# A nanobody against UPF0102 protein CSA52_01955

The target is UPF0102 protein CSA52_01955, from Pseudomonadota.

Target sequence: MRRKGQEAEGIAESFLIEAGLSPIKRNYYCKCGEIDLIMSDKESLVFVEVRFRNNTDHGTPLESITSSKQRKIIRAAKNYLTRYHLWDRQCRIDAIGIDKKKDGSLHFDWQKNAICE

Starting nanobody, numbered sequentially along the chain: QVQLQESGGGLVQAGGSLRLSCAASERLSNIFIMGWFRQAPGREREFLAQILIGSGYTYYAESVKDRTTISRDNAKNTVYLEMNNLNADDTGIYFCAAVRRGDSINLRPFAYWGQGTQVTVSS

Every structure and binding outcome here is computed, with no laboratory measurement behind it.

## The CDR2 and CDR3 loops

Q: Is Ile53Leu/Tyr57Phe bad news for predicted binding?

A: Yes, predicted binding suffers, so the starting design remains the running best. In CDR2, Ile53 grazes the target's Glu18, while Tyr57 rests on Ile11 and Ser14 of the same helix. The mutant cannot be placed reliably, and neither change can be blamed alone.

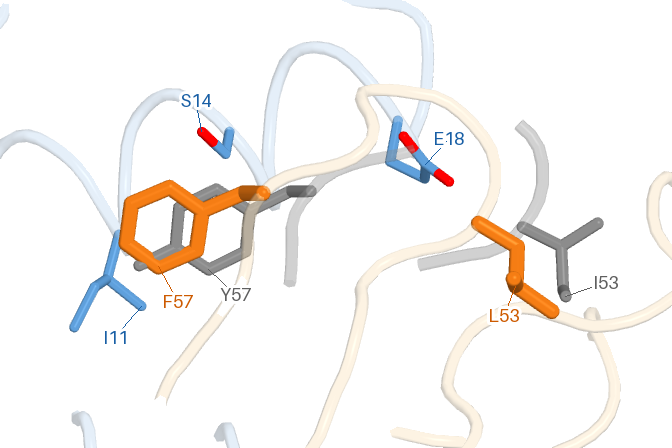
Ile53Leu/Tyr57Phe near the target's Ile11, Ser14 and Glu18, with old side chains gray, new ones orange and target residues blue. Only one of the repeated predictions is pictured each time, with dashes for its possible hydrogen bonds; the text goes by what most predictions agree on, which may be fewer bonds.

Q: Does Pro109His retain less predicted affinity than the running best?

A: No, it retains about the same and is not kept. At this CDR3 position, histidine lies against the target's His107 just as proline does, so one ring seems to stand in for the other.

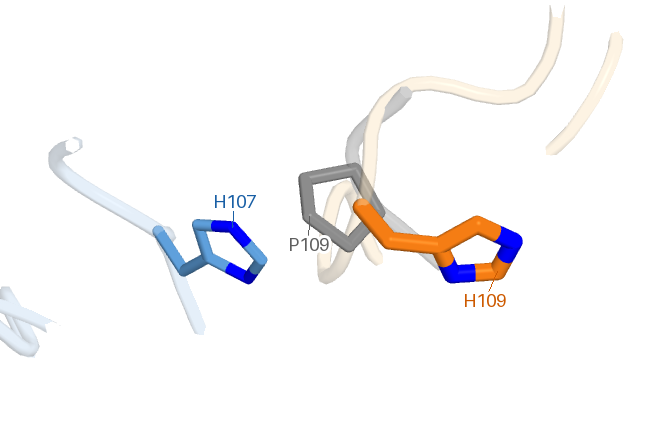
Pro109His beside the target's His107.

Q: Does Gly54Arg improve modelled recognition of the target?

A: Yes, modelled recognition improves, and this mutant becomes the running best. Both residues hydrogen-bond to the target's Glu18 through their backbone, and the binder's Gln50 loses its bond to the backbone of target Leu106. The contacts do not explain the gain. A positive charge near Glu18 may help, but no new salt bridge appears.

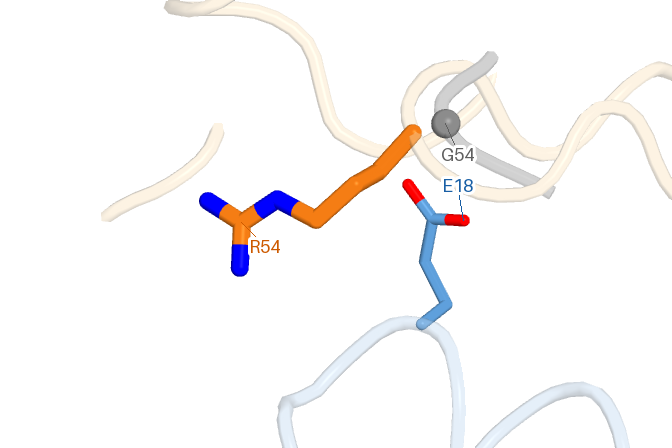
Gly54Arg beside the target's Glu18.

Q: What is the verdict on Phe110Arg?

A: Very unfavourable: predicted binding is far weaker, and the change is dropped. Phe110 in CDR3 has no lasting contact with the target, yet arginine leaves the model without a dependable pose. The aromatic ring may support the loop from within the nanobody, a job that suits a charged side chain poorly.

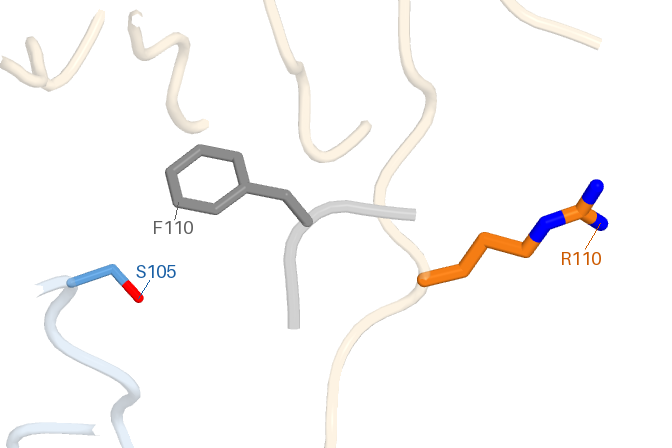
Phe110Arg near the target's Ser105, with the mutant laid onto the earlier design's pose.

Q: Relative to the running best, is Leu52His/Leu107Met predicted to bind more tightly or more loosely?

A: More loosely, so both changes are discarded. His52 in CDR2 keeps leucine's packing against the target's Ser14 and Glu18, and both it and the binder's Ser55 gain hydrogen bonds to Ser14. In CDR3, Leu107 only brushes target Phe108, whereas methionine settles against Phe15 and Phe108. These added contacts do not explain the decline, and either change could be responsible.

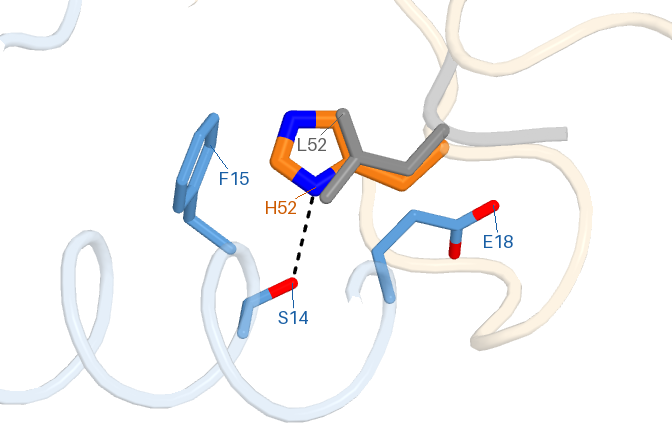
Leu52His near the target's Ser14, Phe15 and Glu18.

Q: Does Pro109Gly spell trouble for predicted binding?

A: No, predicted binding rises, and this mutant becomes the running best. Glycine gives up most of proline's contact with the target's His107. Since histidine keeps that contact without benefit, packing here seems dispensable, and glycine's unusual backbone freedom may let CDR3 settle better.

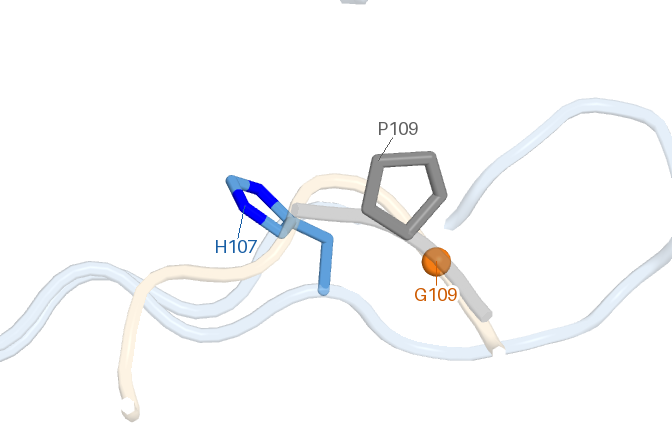
Pro109Gly beside the target's His107.

## Around the target's Glu18

Q: Does Arg101Lys hold less predicted affinity than the running best?

A: Yes, far less, so arginine stays. Arg101 in CDR3 forms a salt bridge with the target's Glu18 and a hydrogen bond to its backbone. Lysine scarcely reaches that residue, and gains at the binder's Ile33, Phe47 and Gln50 do not compensate. Charge alone seems insufficient without arginine's longer reach and forked hydrogen-bonding tip.

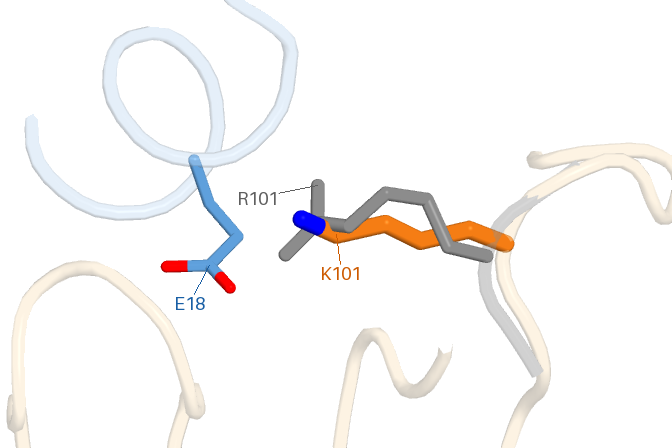
Arg101Lys beside the target's Glu18.

Q: Does Ser55Asp confer better modelled recognition?

A: No, modelled recognition is far worse, and the change is rejected. Ser55 in CDR2 hydrogen-bonds to the target's Glu18 through both backbone and side chain. With aspartate, no trustworthy pose emerges, probably because a negative charge replaces a hydrogen-bond donor beside an acidic residue.

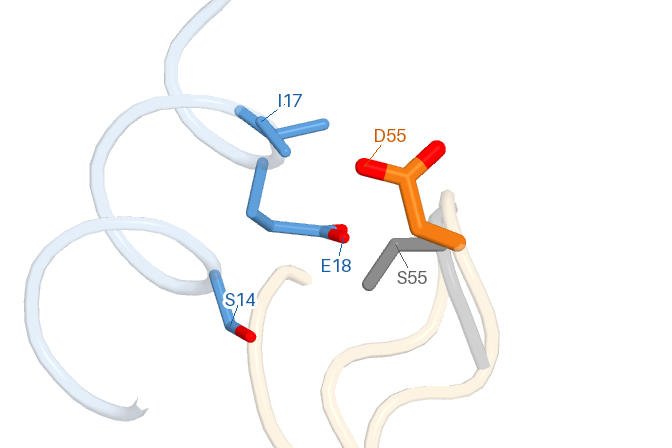
Ser55Asp near the target's Ser14, Ile17 and Glu18, with the mutant laid onto the earlier design's pose.

Q: How does Arg101Ala fare?

A: Very unfavourably, with far weaker predicted binding, and it is dropped. Alanine loses both of arginine's bonds to the target's Glu18. The binder's Ser55 also loses its side-chain bond there, and Phe37 leaves target Ser105, though Phe47 gains packing on target Asp103. Together with the lysine result, this suggests that Arg101 anchors the interface.

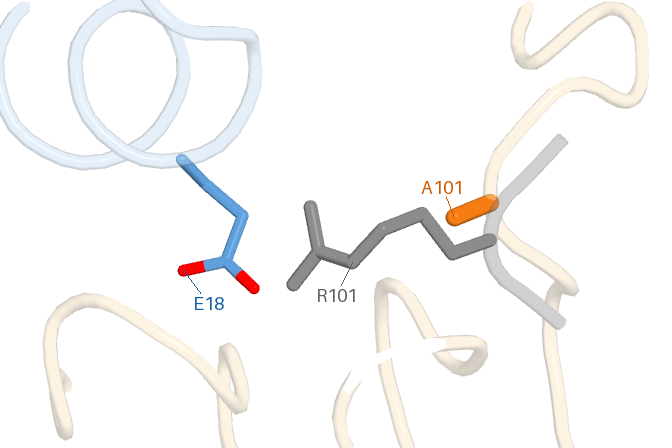
Arg101Ala beside the target's Glu18.

Q: Is Leu52Phe/Gly102Ser a tighter or a looser predicted binder than the running best?

A: Tighter, and both changes are carried forward. Leu52 touches the target's Ser14 and Glu18, while phenylalanine also reaches Phe15 and Phe108, bridging helix and strand. Position 102 in CDR3 has no stable target contact before or after, and the binder's Arg108 gains a backbone hydrogen bond to target Lys101. A large nonpolar ring plausibly suits this aromatic patch, but Ser102 could also matter by shaping the loop.

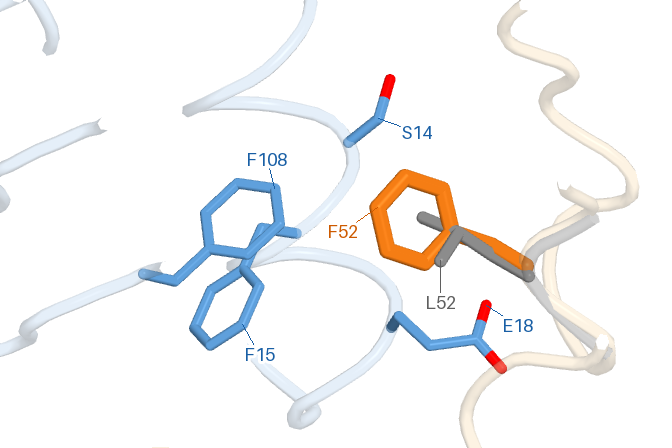
Leu52Phe near the target's Ser14, Phe15, Glu18 and Phe108.

Q: Is Ser55Asn bad news for predicted binding?

A: No, good news: predicted binding rises, giving a new running best. Asparagine keeps serine's bonds to the target's Glu18, adds one to the backbone of Ser14 and leans on Ile17. The binder's Leu107 gains packing on target Phe15 and a backbone pairing with Phe108, while its neighbour Arg108 leaves target His107. The amide probably helps by donating hydrogen bonds over a longer reach without aspartate's charge.

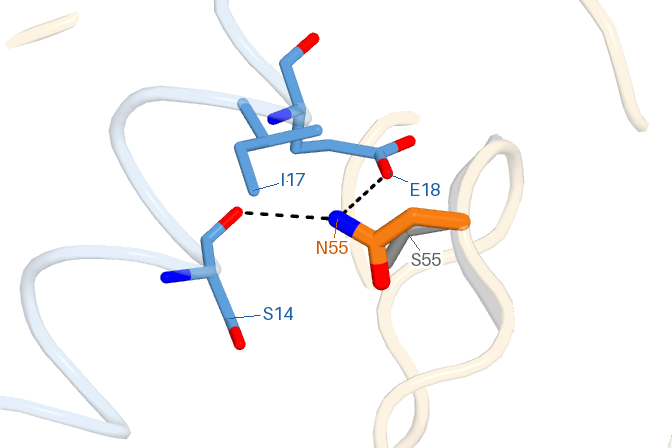
Ser55Asn near the target's Ser14, Ile17 and Glu18.

## The helix face and the neighbouring strand

Q: Does Tyr57Thr retain less predicted affinity than the running best?

A: No, it retains about the same, and tyrosine stays. Threonine trades the ring's packing on the target's Ile11 and Ser14 for a hydrogen bond to Ser14. The exchange appears even, so an aromatic residue seems optional here.

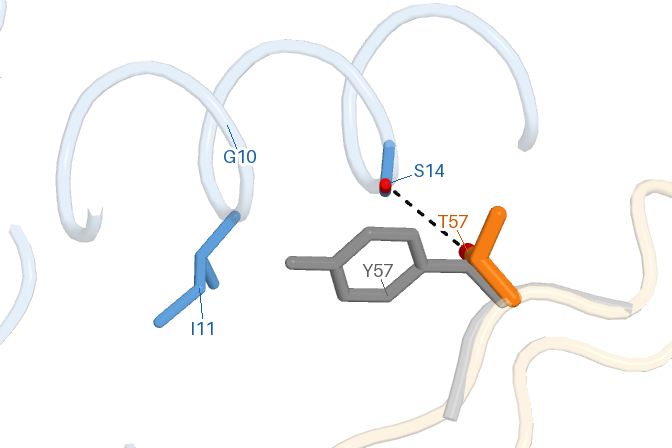
Tyr57Thr near the target's Gly10, Ile11 and Ser14.

Q: Does Ile105Leu improve modelled recognition?

A: No, it is essentially unaffected, and the change is not adopted. Ile105 in CDR3 sits against the target's Trp110, whereas leucine lightly touches Phe15, Ala19 and Phe108. Either nonpolar shape seems acceptable beside this hydrophobic surface.

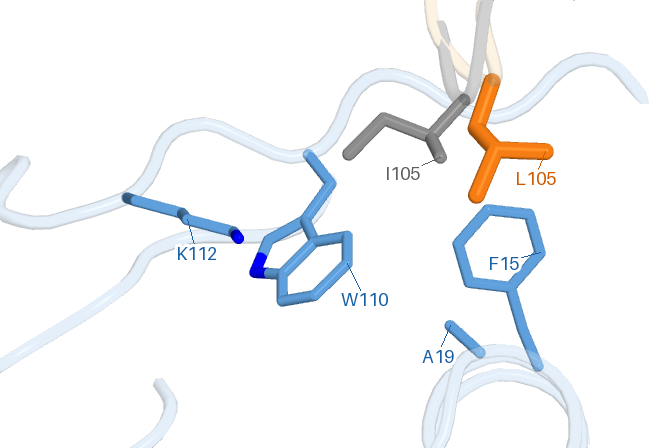
Ile105Leu near the target's Phe15, Ala19, Trp110 and Lys112.

Q: What is the verdict on Asn106Tyr?

A: Neutral: predicted binding hardly moves, so asparagine stays. Tyrosine exchanges a hydrogen bond to the backbone of target Trp110 for packing on Phe15 and Trp110. Meanwhile, the binder's Ile105 leaves Trp110, and Leu107 loses its contact with target Phe15 and its backbone pairing with Phe108. The ring seems to gain roughly what its neighbours lose.

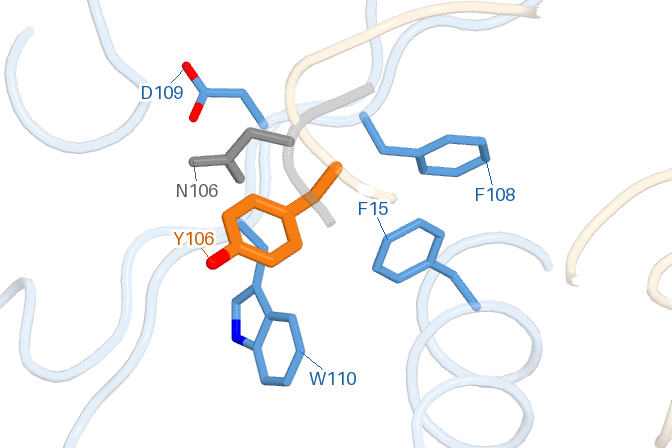
Asn106Tyr near the target's Phe15, Phe108, Asp109 and Trp110.

Q: Is Asn55Asp predicted to bind more tightly or more loosely than the running best?

A: More loosely, so it is discarded. Aspartate touches and hydrogen-bonds to the target's Ser14, but loses Ile17 and the bonds to Glu18, whose negative charge now lies close to its own. The binder's Phe52 shifts from target Phe108 to Ile11, and Arg54 gains bonds to the helix backbone. As with Ser55Asp, repulsion is the likely cost.

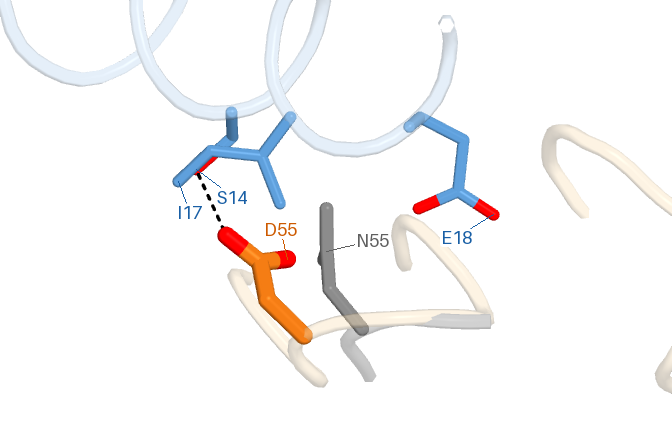
Asn55Asp near the target's Ser14, Ile17 and Glu18.

Q: Does Phe32Arg spell trouble for predicted binding?

A: No, the prediction is about level, and the change is not kept. Phe32 in CDR1 covers the target's Phe15, Glu18 and Ala19, while arginine touches only Glu18, without a salt bridge. The binder's Asn55 loses its bonds to Glu18 and switches from the backbone of target Ser14 to its side chain. The binder's Phe52 and Arg54 pick up target Ile11 and Ile17 respectively, which may offset the losses.

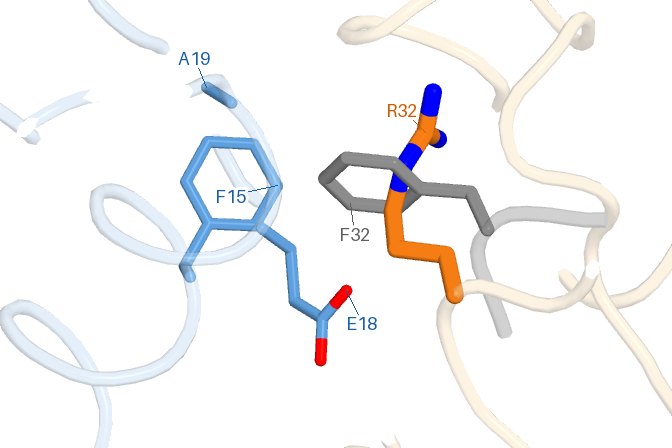
Phe32Arg near the target's Phe15, Glu18 and Ala19.

Q: Does Tyr59His hold less predicted affinity than the running best?

A: Yes, it holds less, so tyrosine stays. Tyr59 in CDR2 spans the target's Ile11 and Leu106. Histidine keeps Leu106 and bonds to the backbone of target Gly104, but loses Ile11. Other contacts shift both ways, including loss of the side-chain bond from binder Asn55 to target Glu18. The smaller, more polar ring probably covers the two nonpolar residues less well.

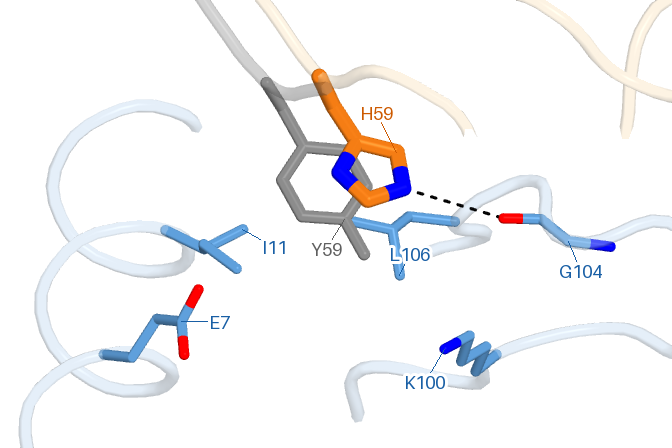
Tyr59His near the target's Glu7, Ile11, Lys100, Gly104 and Leu106.

Q: Does Asn106Ser confer better modelled recognition?

A: No, modelled recognition is much the same, and the mutant is set aside. Serine loses the hydrogen bond to the backbone of target Trp110 and makes no lasting replacement, suggesting that this bond contributes little.

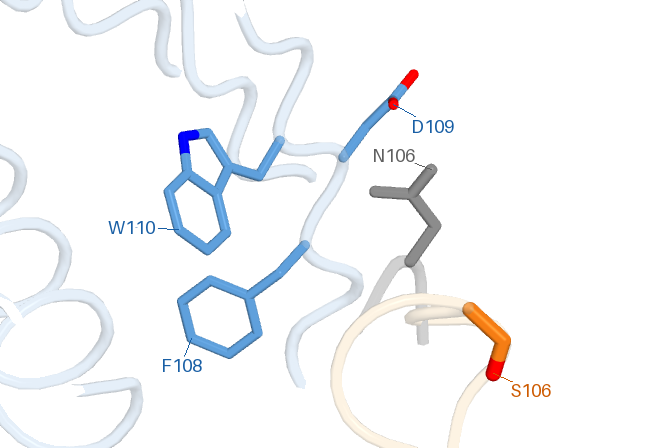
Asn106Ser near the target's Phe108, Asp109 and Trp110.

Q: How does Asn106Thr fare?

A: Neutrally: predicted binding is about unchanged, and the running best stands. Threonine rests against the target's Asp109 instead of bonding to the backbone of Trp110, and the binder's Ile105 also leaves Trp110. As with tyrosine and serine, the position appears tolerant.

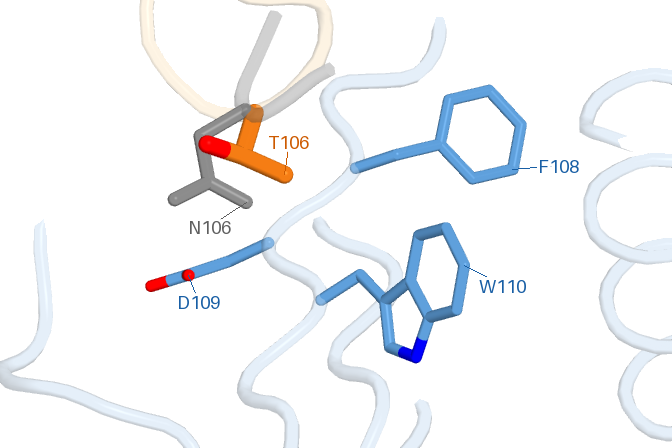
Asn106Thr near the target's Phe108, Asp109 and Trp110.

## The complete interface

The best design overall carries Leu52Phe/Gly54Arg/Ser55Asn/Gly102Ser/Pro109Gly. It is predicted to bind far better than the starting nanobody, with a confidently modelled interface.

Final sequence: QVQLQESGGGLVQAGGSLRLSCAASERLSNIFIMGWFRQAPGREREFLAQIFIRNGYTYYAESVKDRTTISRDNAKNTVYLEMNNLNADDTGIYFCAAVRRSDSINLRGFAYWGQGTQVTVSS

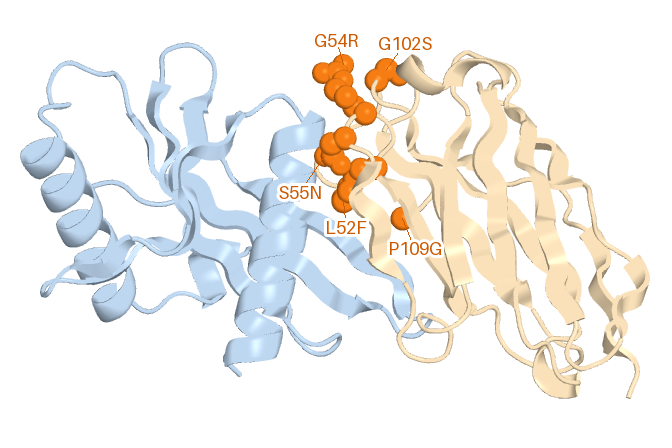
The whole final complex, with the target pale blue, the binder pale orange and side chains that differ from the start as orange spheres.

## What this target wants from a binder

The predictions favour a binder built around the target's Glu18, with arginine at binder position 101 supplying a salt bridge and the CDR2 backbone at 53 to 55 supplying hydrogen bonds. Position 55 does best with a neutral donor, asparagine ahead of serine. Arginine at 54 is also favoured, though the reason is unclear.

Aromatic rings cover the nonpolar surface between the target's helix and strand. The predictions prefer tyrosine to histidine at binder position 59 and support phenylalanine at 52, although that was tested only together with Ser102. The binder's Phe47 and Leu107 add backbone pairing with target Asp103 and Phe108 respectively.

In CDR3, the predictions favour glycine at 109 and keeping phenylalanine at 110, probably for the loop's shape. Binder positions 32, 57, 105 and 106 accept the single changes tried with little effect.

The predictions argue against aspartate at 55, lysine or alanine at 101 and arginine at 110, as well as the pairs Ile53Leu/Tyr57Phe and Leu52His/Leu107Met.